Student: The target is the histone acetyltransferase Rv0428c-like SH3 domain-containing protein from Actinomycetes.

Target sequence, possibly a single domain: MSFLDDIEIGTRIVARYRVTGPLPLTDAVGNLLSRDRERISVETKRGVVTIGRADIVAAKEVPAPPRRRPQ

Starting binder sequence: GNEEEEEYSVEEIIAVLDKLKKKVGKSPEILNSPFFDAKTLKRIIELMKKGEKKKAVRVFRRYARKMGMEVDDALDVLLAIIRSQ

Computed backbone of the complex, before any changes:
């Protein structure tokens, strides 16, 4: 069982994944909207990103800090 | 105008990079995190140790943009990694 199978929908995560073609690693940060065996979707500040699970190299929960705004 | 003004200040980024420096001193295995490149973290720490704090911030910001993250999201990721170790 992986982190992505156990985490609650709506939890803020970071997913680091491969983008095909030039093969750069890219990060998606945001709320986990949905998942199935093949894909996850993450609601980021730039929109919803759908990522194939086979392309994910790492994922982790990213709780908001206690204070998000500068003083 | 902009949509949000919730970016971390330079001083706040410096504070987090200082936490990174201290954490690596206690637990060097954090450099193996899959969410940051070890070379990039080492460069940031080197700059912090030299007192070149604004350069360290520029290195961090460049890395975040390269990975496709907003800088404030990248800082949240770094904090999550520091606190999970």
């Amino acid at each position: 069982m992986s982190f992505l199978d156990d985490i609650e929908i709506g939890t803020r995560i970071v997913a680091r994944y491969r983008v095909t073609g030039p093969l750069p690693l890219t990060d998606a940060v945001g709320n986990l909207l949905s998942r199935d065996r093949e894909r996850i979707s993450v609601e980021t500040k730039r929109g919803v990103v759908t990522i194939g699970r086979a392309d994910i190299v790492a994922a982790k929960e990213v709780p908001a800090p206690p204070r998000r705004r500068p003083q | 105008g902009n949509e949000e003004e919730e970016e971390y200040s330079v001083e706040e980024i410096i504070a987090v990079l200082d936490k990174l420096k201290k954490k690596v001193g206690k637990s060097p295995e954090i450099l193996n995190s899959p969410f940051f490149d070890a070379k990039t973290l080492k460069r940031i720490i080197e700059l912090m140790k030299k007192g070149e704090k604004k350069k360290a911030v520029r290195v961090f910001r460049r890395y975040a943009r390269k990975m496709g993250m907003e800088v404030d999201d990248a800082l949240d990721v770094l904090l999550a990694i520091i606190r999970s170790q």

All structures, and all verdicts on whether binding rises, falls or holds, are computed rather than measured.

In a binder loop, Glu6 rests against target Arg69. Does mutating glutamate 6 to tryptophan favour binding or disfavour it?

Tutor: Neither, it seems from the prediction, so the parent sequence stays. Trp6 lies along target Arg67, Arg68 and Arg69, and binder Lys66 meets target Leu23. Extra contact with this possibly flexible end of the target may be worth little.

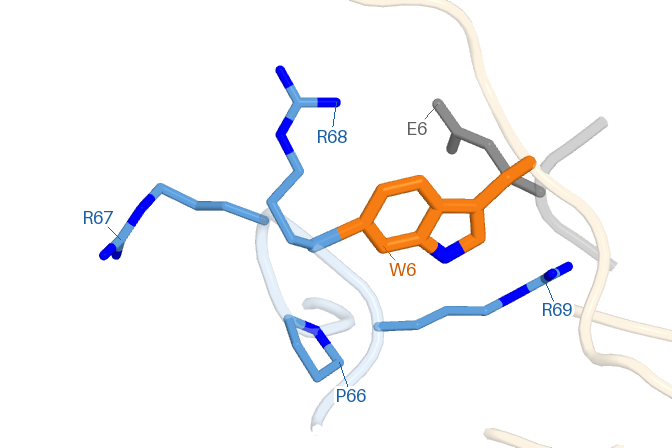
Glutamate 6 to tryptophan beside target Arg67, Arg68 and Arg69, with the old side chain gray, the new one orange and target residues blue. Only one of the repeated predictions is pictured each time, with dashes for its possible hydrogen bonds; only those that persist from model to model count as bonds in the text.

Student: How is the favourability of binding affected by glutamate 12 to aspartate with serine 84 to aspartate? Binder Glu12, in helix 1, has no lasting target contact, while Ser84, in helix 5, hydrogen-bonds to target Lys60.

Tutor: It is predicted to go up, and this design becomes the parent sequence. Asp84 forms a salt bridge with target Lys60, while Asp12 only grazes target Arg68. The new charge pair is the likelier cause, though neither mutation is tested alone.

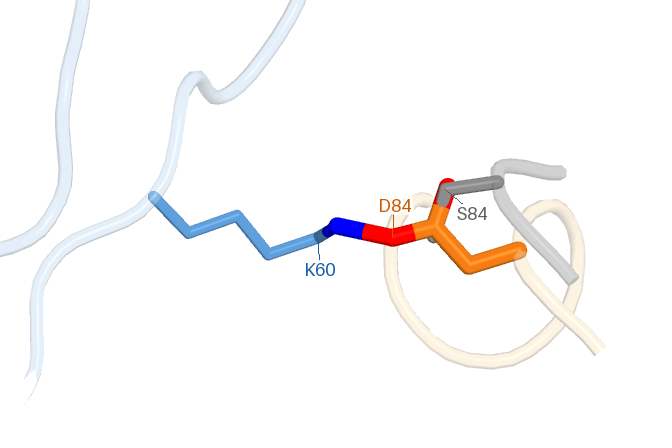
Serine 84 to aspartate beside target Lys60.

Student: Binder Lys66, in helix 4, has no stable contact. Asp73, in helix 5, pairs with target Arg12 and Lys45 and touches Val29. Does lysine 66 to alanine with aspartate 73 to glutamate tend to improve or spoil binding?

Tutor: It tends to spoil predicted binding, so both are dropped. Glu73 still touches target Val29 and Lys45, but its charge partner is now Arg46. Binder Asp72 pairs with target Lys45, and Ala66 brushes target Leu23. The rearranged salt bridges may be poorer, or losing the lysine may matter.

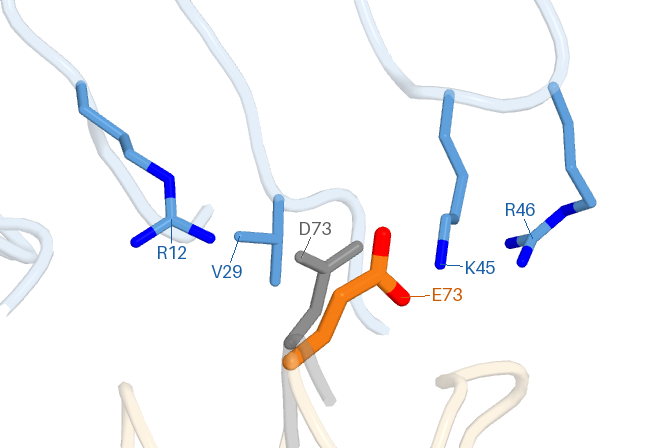
Aspartate 73 to glutamate among target Arg12, Val29, Lys45 and Arg46.

Student: Do glutamate 7 to leucine, aspartate 76 to glutamine and valine 77 to isoleucine favour binding or disfavour it? Binder Glu7, in a loop, has no steady partner. In helix 5, Asp76 pairs with target Arg12 and touches Pro65, and Val77 sits against target Val14 and Val62.

Tutor: They strongly disfavour it in the prediction, and the parent sequence stays. No reliable bound arrangement emerges, so a lost charge pair or crowding at binder position 77 is only a guess.

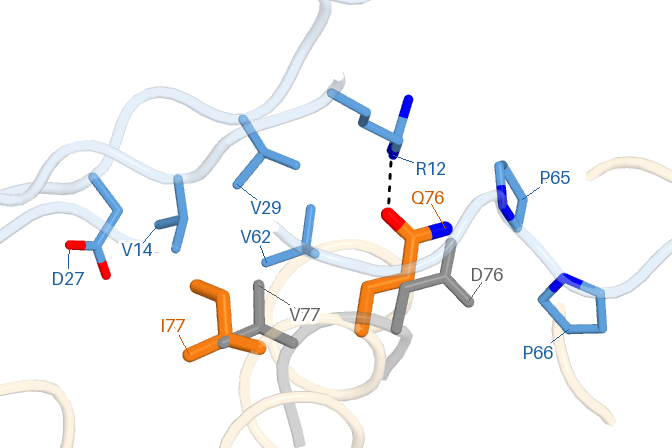
Aspartate 76 to glutamine and valine 77 to isoleucine near target Arg12, Val14, Val62 and Pro65.

Student: Binder loop residue Phe35 covers target Val14, Arg16, Ala58, Ala59 and Lys60, with a backbone hydrogen bond to Arg16. Glu70, also in a loop, touches target Lys45 and pairs with Arg46, while Asp73 pairs with target Arg12 and Lys45. How is affinity affected by phenylalanine 35 to asparagine, glutamate 70 to aspartate and aspartate 73 to glutamate?

Tutor: Predicted affinity goes up, and all three enter the parent sequence. Asn35 keeps the backbone bond and touches target Lys60, Asp70 pairs with target Lys45, and Glu73 lies against target Val29 and Lys45. Binder Asp76 loses its packing against target Arg12, but Asp37 gains a salt bridge to target Arg16. Removing the ring may let that bridge form.

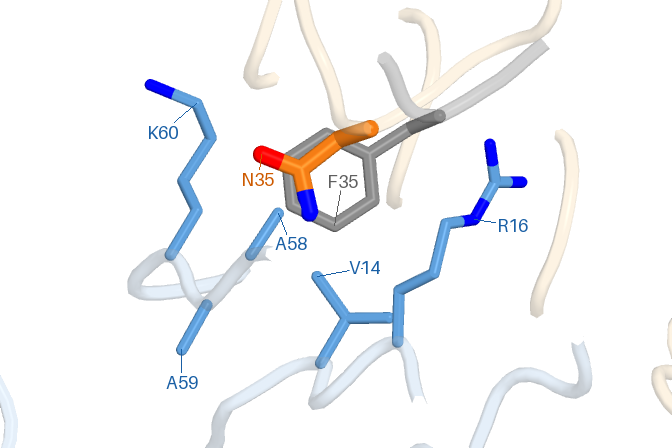
Phenylalanine 35 to asparagine beside target Val14, Arg16 and Lys60.

Student: Binder Leu79, in helix 5, makes no regular contact with the target. Could you tell me whether leucine 79 to isoleucine tends to improve or spoil binding?

Tutor: It tends to improve modelled binding, and Ile79 joins the parent sequence. It makes no regular contact either, so the contacts do not explain the gain.

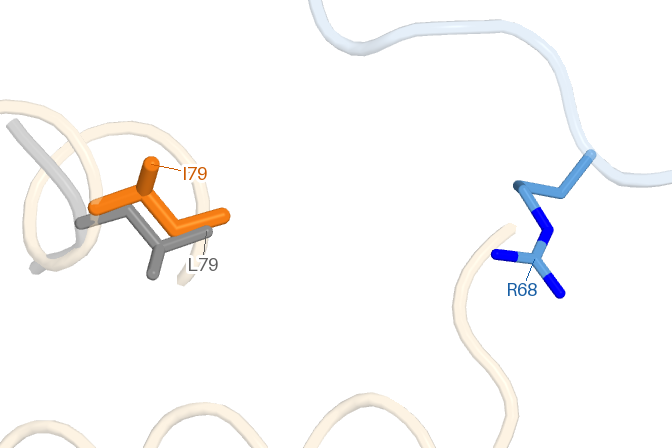
Leucine 79 to isoleucine, with target Arg68.

Student: Do asparagine 35 to phenylalanine, arginine 65 to lysine and aspartate 76 to serine favour binding or disfavour it? Binder Asn35 contacts target Arg16 and Lys60, Arg65 in binder helix 4 has no steady partner, and Asp76 pairs with target Arg12.

Tutor: They are predicted to disfavour it, and none is kept. Phe35 regains most of its packing, Lys65 stays unengaged, and Ser76 touches target Val62 and bonds to the Pro63 backbone. Binder Tyr8 and Asp70 gain contacts, while Val77 and Ile81 lose some. The salt bridges from Asp76 to target Arg12 and from Asp37 to target Arg16 disappear, which may outweigh the gains.

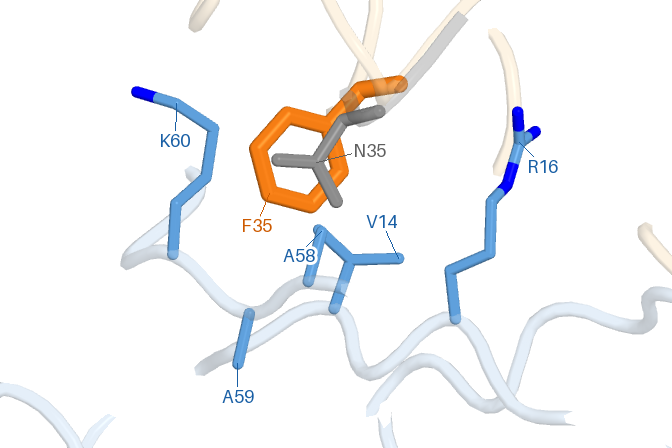
Asparagine 35 to phenylalanine near target Val14, Arg16, Ala58, Ala59 and Lys60.

Student: In helix 4, binder Met67 lies along target Leu25, Thr26 and Asp27, bonding backbone to backbone with Asp27. Glu73 pairs with target Arg46, and Asp84 with target Lys60. How is affinity affected by methionine 67 to arginine, glutamate 73 to aspartate and aspartate 84 to glutamate?

Tutor: Computed affinity goes down sharply, so the parent sequence stands. Arg67 pairs with target Asp27 but loses the backbone bond to it and sits near the like charge of target Arg16, both plausible costs. Asp73 pairs with target Arg12 and Lys45, and Glu84 with target Lys60, while Val77 leaves target Val62.

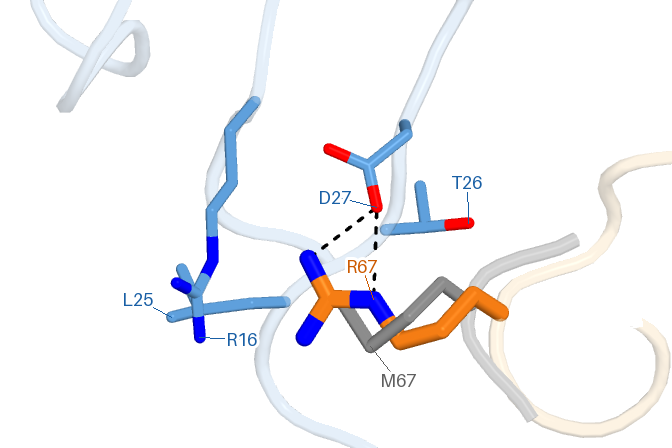
Methionine 67 to arginine beside target Arg16, Leu25, Thr26 and Asp27.

Student: Binder Lys19, in helix 1, has no lasting target contact. Does lysine 19 to arginine tend to improve or spoil binding?

Tutor: It seems to do neither in the prediction, and is not kept. Arg19 preserves the charge and also stays off the interface, which probably explains this.

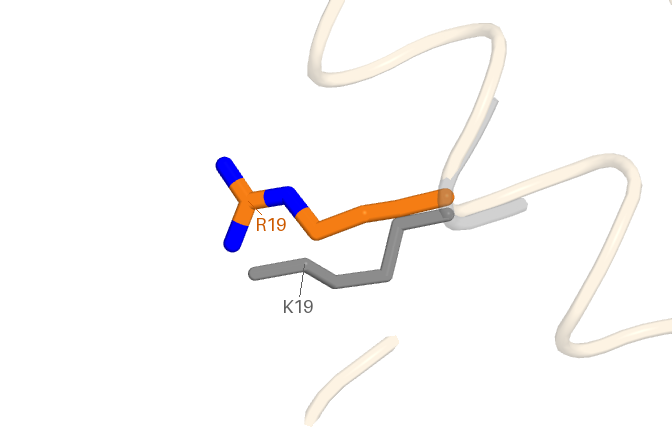
Lysine 19 to arginine, with no target residue near enough to draw.

Student: Does asparagine 35 to phenylalanine alone favour binding or disfavour it? Binder Asn35 has its backbone bond to target Arg16 and touches Lys60.

Tutor: It disfavours predicted binding, so Asn35 stays. The phenylalanine keeps that bond and spreads over target Val14, Arg16, Ala58, Ala59 and Lys60, yet binder Asp37 again loses its salt bridge to target Arg16. This design isolates position 35, and suggests that the neighbouring charge pair is worth more than the ring's packing.

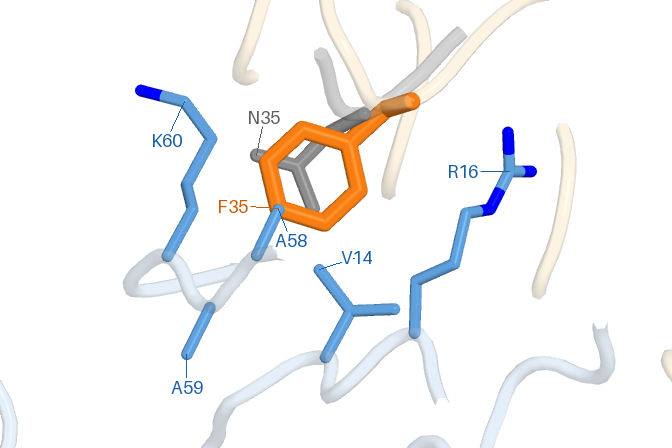
Asparagine 35 to phenylalanine beside target Val14, Arg16 and Lys60.

Student: How is the favourability of binding affected by methionine 67 to isoleucine? Binder Met67 runs along target Leu25, Thr26 and Asp27.

Tutor: It is predicted to fall steeply, so Met67 stays. Ile67 only skims target Arg16, Thr26 and Asp27. The backbone bond to target Asp27 goes, as does binder Asp37's bridge to target Arg16. Hydrophobicity alone seems insufficient: a slender, flexible chain probably fits where one branched near the backbone cannot.

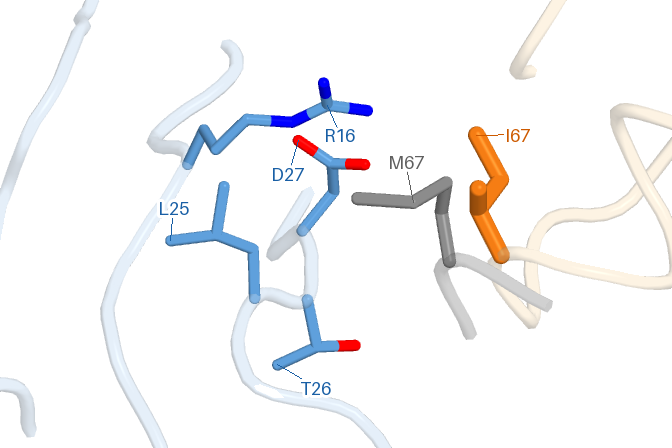
Methionine 67 to isoleucine beside target Arg16, Leu25, Thr26 and Asp27.

Student: Binder Glu7 now grazes target Arg69. Loop residue Pro34 touches target Ala58 and makes a backbone hydrogen bond to Arg16. Does glutamate 7 to tyrosine with proline 34 to glutamate tend to improve or spoil binding?

Tutor: It is expected to spoil it badly, and neither is kept. The binder cannot be placed with confidence. Proline's rigidity may help shape its loop, but either mutation could be responsible.

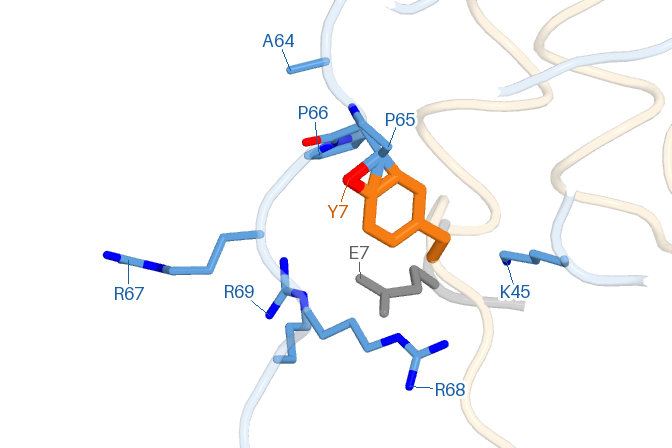
Glutamate 7 to tyrosine near target Lys45 and the stretch from Ala64 to Arg69.

Student: Do glutamate 7 to tryptophan, phenylalanine 36 to tryptophan and aspartate 72 to tryptophan favour binding or disfavour it? Binder Glu7, loop residue Phe36 and helix 5 residue Asp72 lightly touch target Arg69, Arg16 and Lys45, respectively.

Tutor: They greatly disfavour modelled binding, and are discarded. The binder docks differently: Trp7 lies against target Met1, Leu4 and Ile56 through Ala58, Trp72 covers the target's Val14 and Arg16 patch, and Trp36 has no steady partner. The large rings may find new packing at the expense of the original interface.

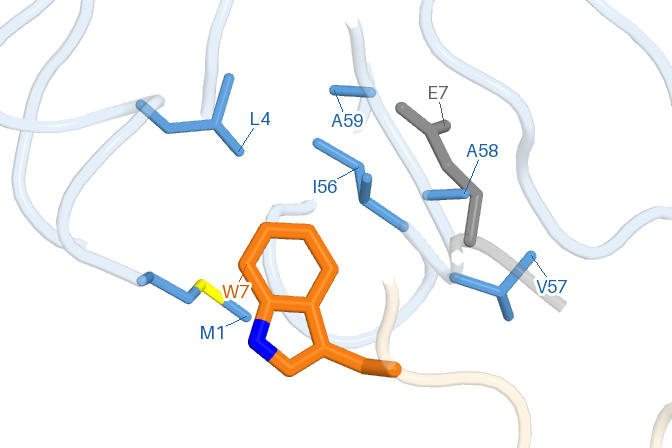
Glutamate 7 to tryptophan near target Met1, Leu4 and Val57, with the old binder laid onto the new pose.

Student: How is affinity affected by glutamate 7 to tyrosine, glutamate 73 to aspartate and aspartate 76 to asparagine? Binder Glu7 brushes target Arg69, while Glu73 and Asp76 pair with target Arg46 and Arg12.

Tutor: Predicted affinity drops a long way, leaving the parent sequence unchanged. There is no trustworthy complex to inspect, though removing negative charge near this basic surface may contribute.

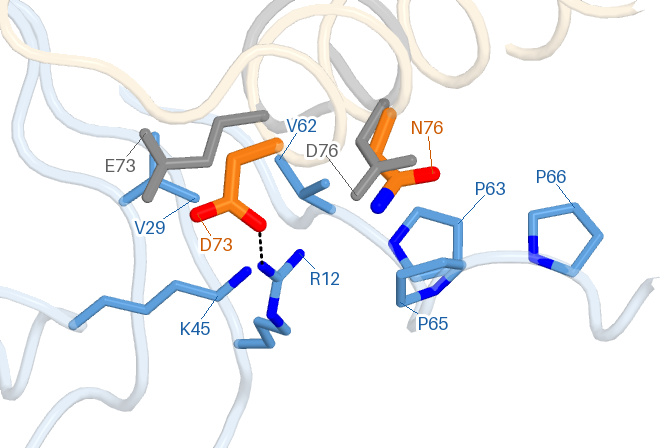
Glutamate 73 to aspartate and aspartate 76 to asparagine near target Arg12, Val29, Lys45 and Pro65.

Student: Do glutamate 7 to tryptophan, asparagine 35 to aspartate and aspartate 76 to glutamate tend to improve or spoil binding? Binder Glu7 skims target Arg69, Asn35 meets target Arg16 and Lys60, and Asp76 meets target Arg12 and Pro65.

Tutor: They tend to spoil it severely in the prediction, and none is carried forward. Without a dependable bound structure, contacts cannot say why. Keeping an acid at binder position 76 is not enough here.

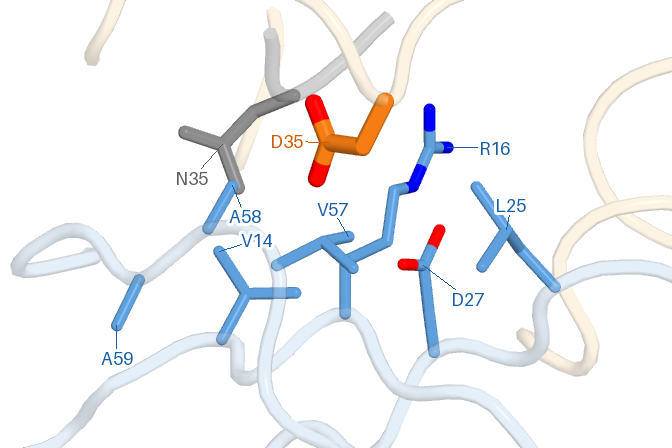
Asparagine 35 to aspartate near target Val14, Arg16 and Asp27, with the variant laid onto the earlier design's pose.

Student: Binder Met67 lines target Leu25 through Asp27, Glu73 meets target Val29, Lys45 and Arg46, and Val77 touches target Val14 and Val62. Do methionine 67 to histidine, glutamate 73 to tryptophan and valine 77 to phenylalanine favour binding or disfavour it?

Tutor: They heavily disfavour computed binding, so the parent sequence remains. No convincing docking emerges. These rings may be too bulky for the closely packed centre of the interface.

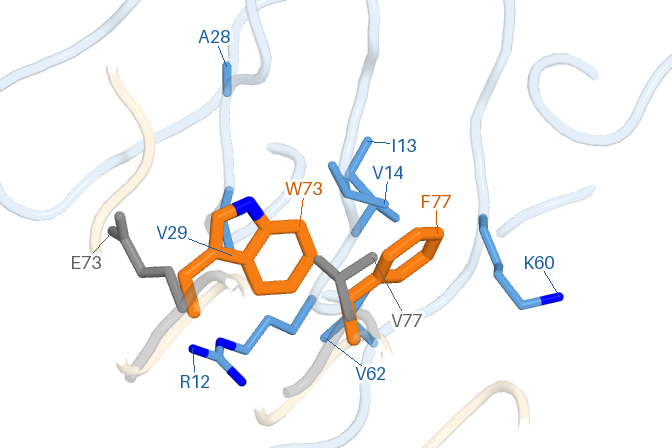
Glutamate 73 to tryptophan and valine 77 to phenylalanine near target Val14, Val29 and Val62, with the variant laid onto the earlier design's pose.

Student: How is affinity affected by glutamate 4 to tyrosine, phenylalanine 36 to glutamate and aspartate 84 to glutamate? Binder loop residue Glu4 has no stable contact, Phe36 grazes target Arg16, and Asp84 pairs with target Lys60.

Tutor: It is predicted to go down greatly, and none is kept. The binder's placement is uncertain. Phe36 might support the binder's own fold in a way a charged residue cannot, but that is conjecture.

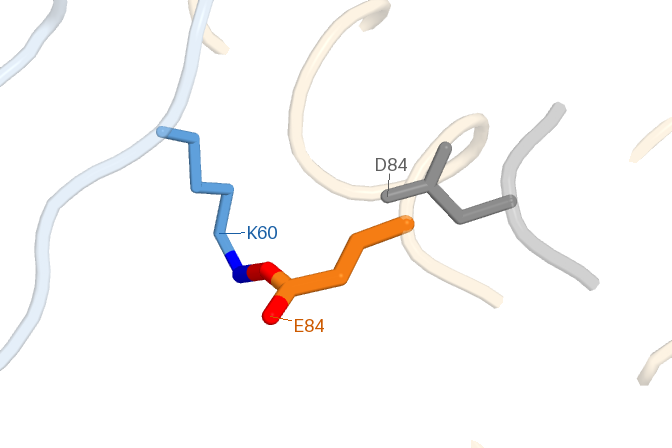
Aspartate 84 to glutamate beside target Lys60.

Student: Binder loop residue Tyr8 brushes target Pro65 and Arg69, Ala15 in binder helix 1 has no steady contact, and Asp76 pairs with target Arg12. Do tyrosine 8 to tryptophan, alanine 15 to glutamate and aspartate 76 to serine tend to improve or spoil binding?

Tutor: They tend to spoil predicted binding, so the parent sequence holds. Trp8 rests on target Pro66 and Arg68, and Glu15 stays unengaged. Ser76 touches target Val62 and hydrogen-bonds to Arg12 and the Pro63 backbone. Binder Asp72 and Ala80 gain contacts, while Val77 leaves target Val62. Neutral hydrogen bonds may be a poor substitute for the salt bridge.

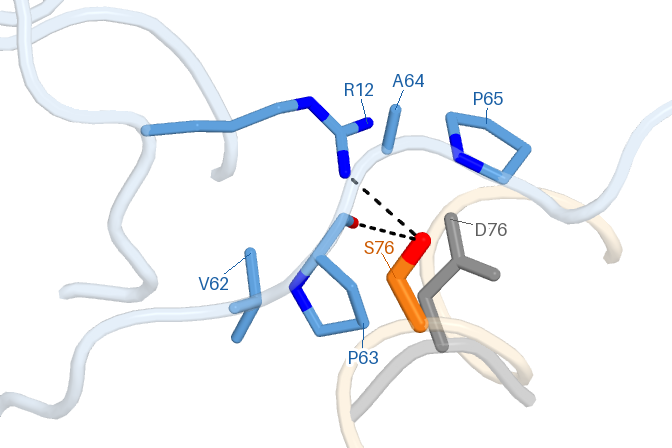
Aspartate 76 to serine near target Arg12, Val62 and Pro63.

Student: Which design is best overall?

Tutor: The one carrying Asp12, Asn35, Asp70, Glu73, Ile79 and Asp84. It is predicted to bind far better than the starting design, with a confidently modelled interface.

Its sequence is: GNEEEEEYSVEDIIAVLDKLKKKVGKSPEILNSPNFDAKTLKRIIELMKKGEKKKAVRVFRRYARKMGMDVDEALDVLIAIIRDQ

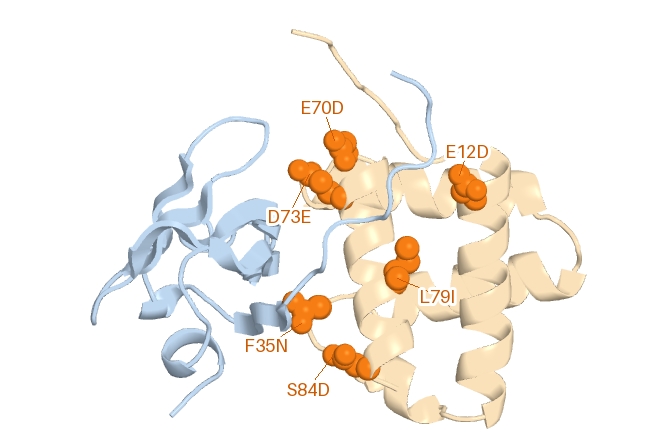
The whole final complex, with the target pale blue, the binder pale orange and side chains that differ from the start as orange spheres.

Student: What does this target want from a binder?

Tutor: The predictions favour acidic side chains around a compact hydrophobic centre. Binder Asp37, Asp70, Glu73, Asp76 and Asp84 pair with target Arg16, Lys45, Arg46, Arg12 and Lys60, respectively. The best acid length at position 73 is unsettled, since glutamate arrives in both a better and a worse design.

In the centre, they favour flexible Met67 along target Leu25 through Asp27, Met69 against target Asp27 and Val29, small Val77 against target Val14 and Val62, and Ile81 against target Lys60. Binder Tyr63 and the loop at Pro34 and Asn35 hydrogen-bond to target Arg16. Isoleucine is preferred at binder position 79, for reasons the contacts leave open.

The predictions argue against phenylalanine at binder position 35 and isoleucine at 67. With less certainty, because those mutations come in groups, they also discourage arginine at 67, replacing Glu7, Pro34, Phe36 or Asp76, and crowding the centre with aromatic rings.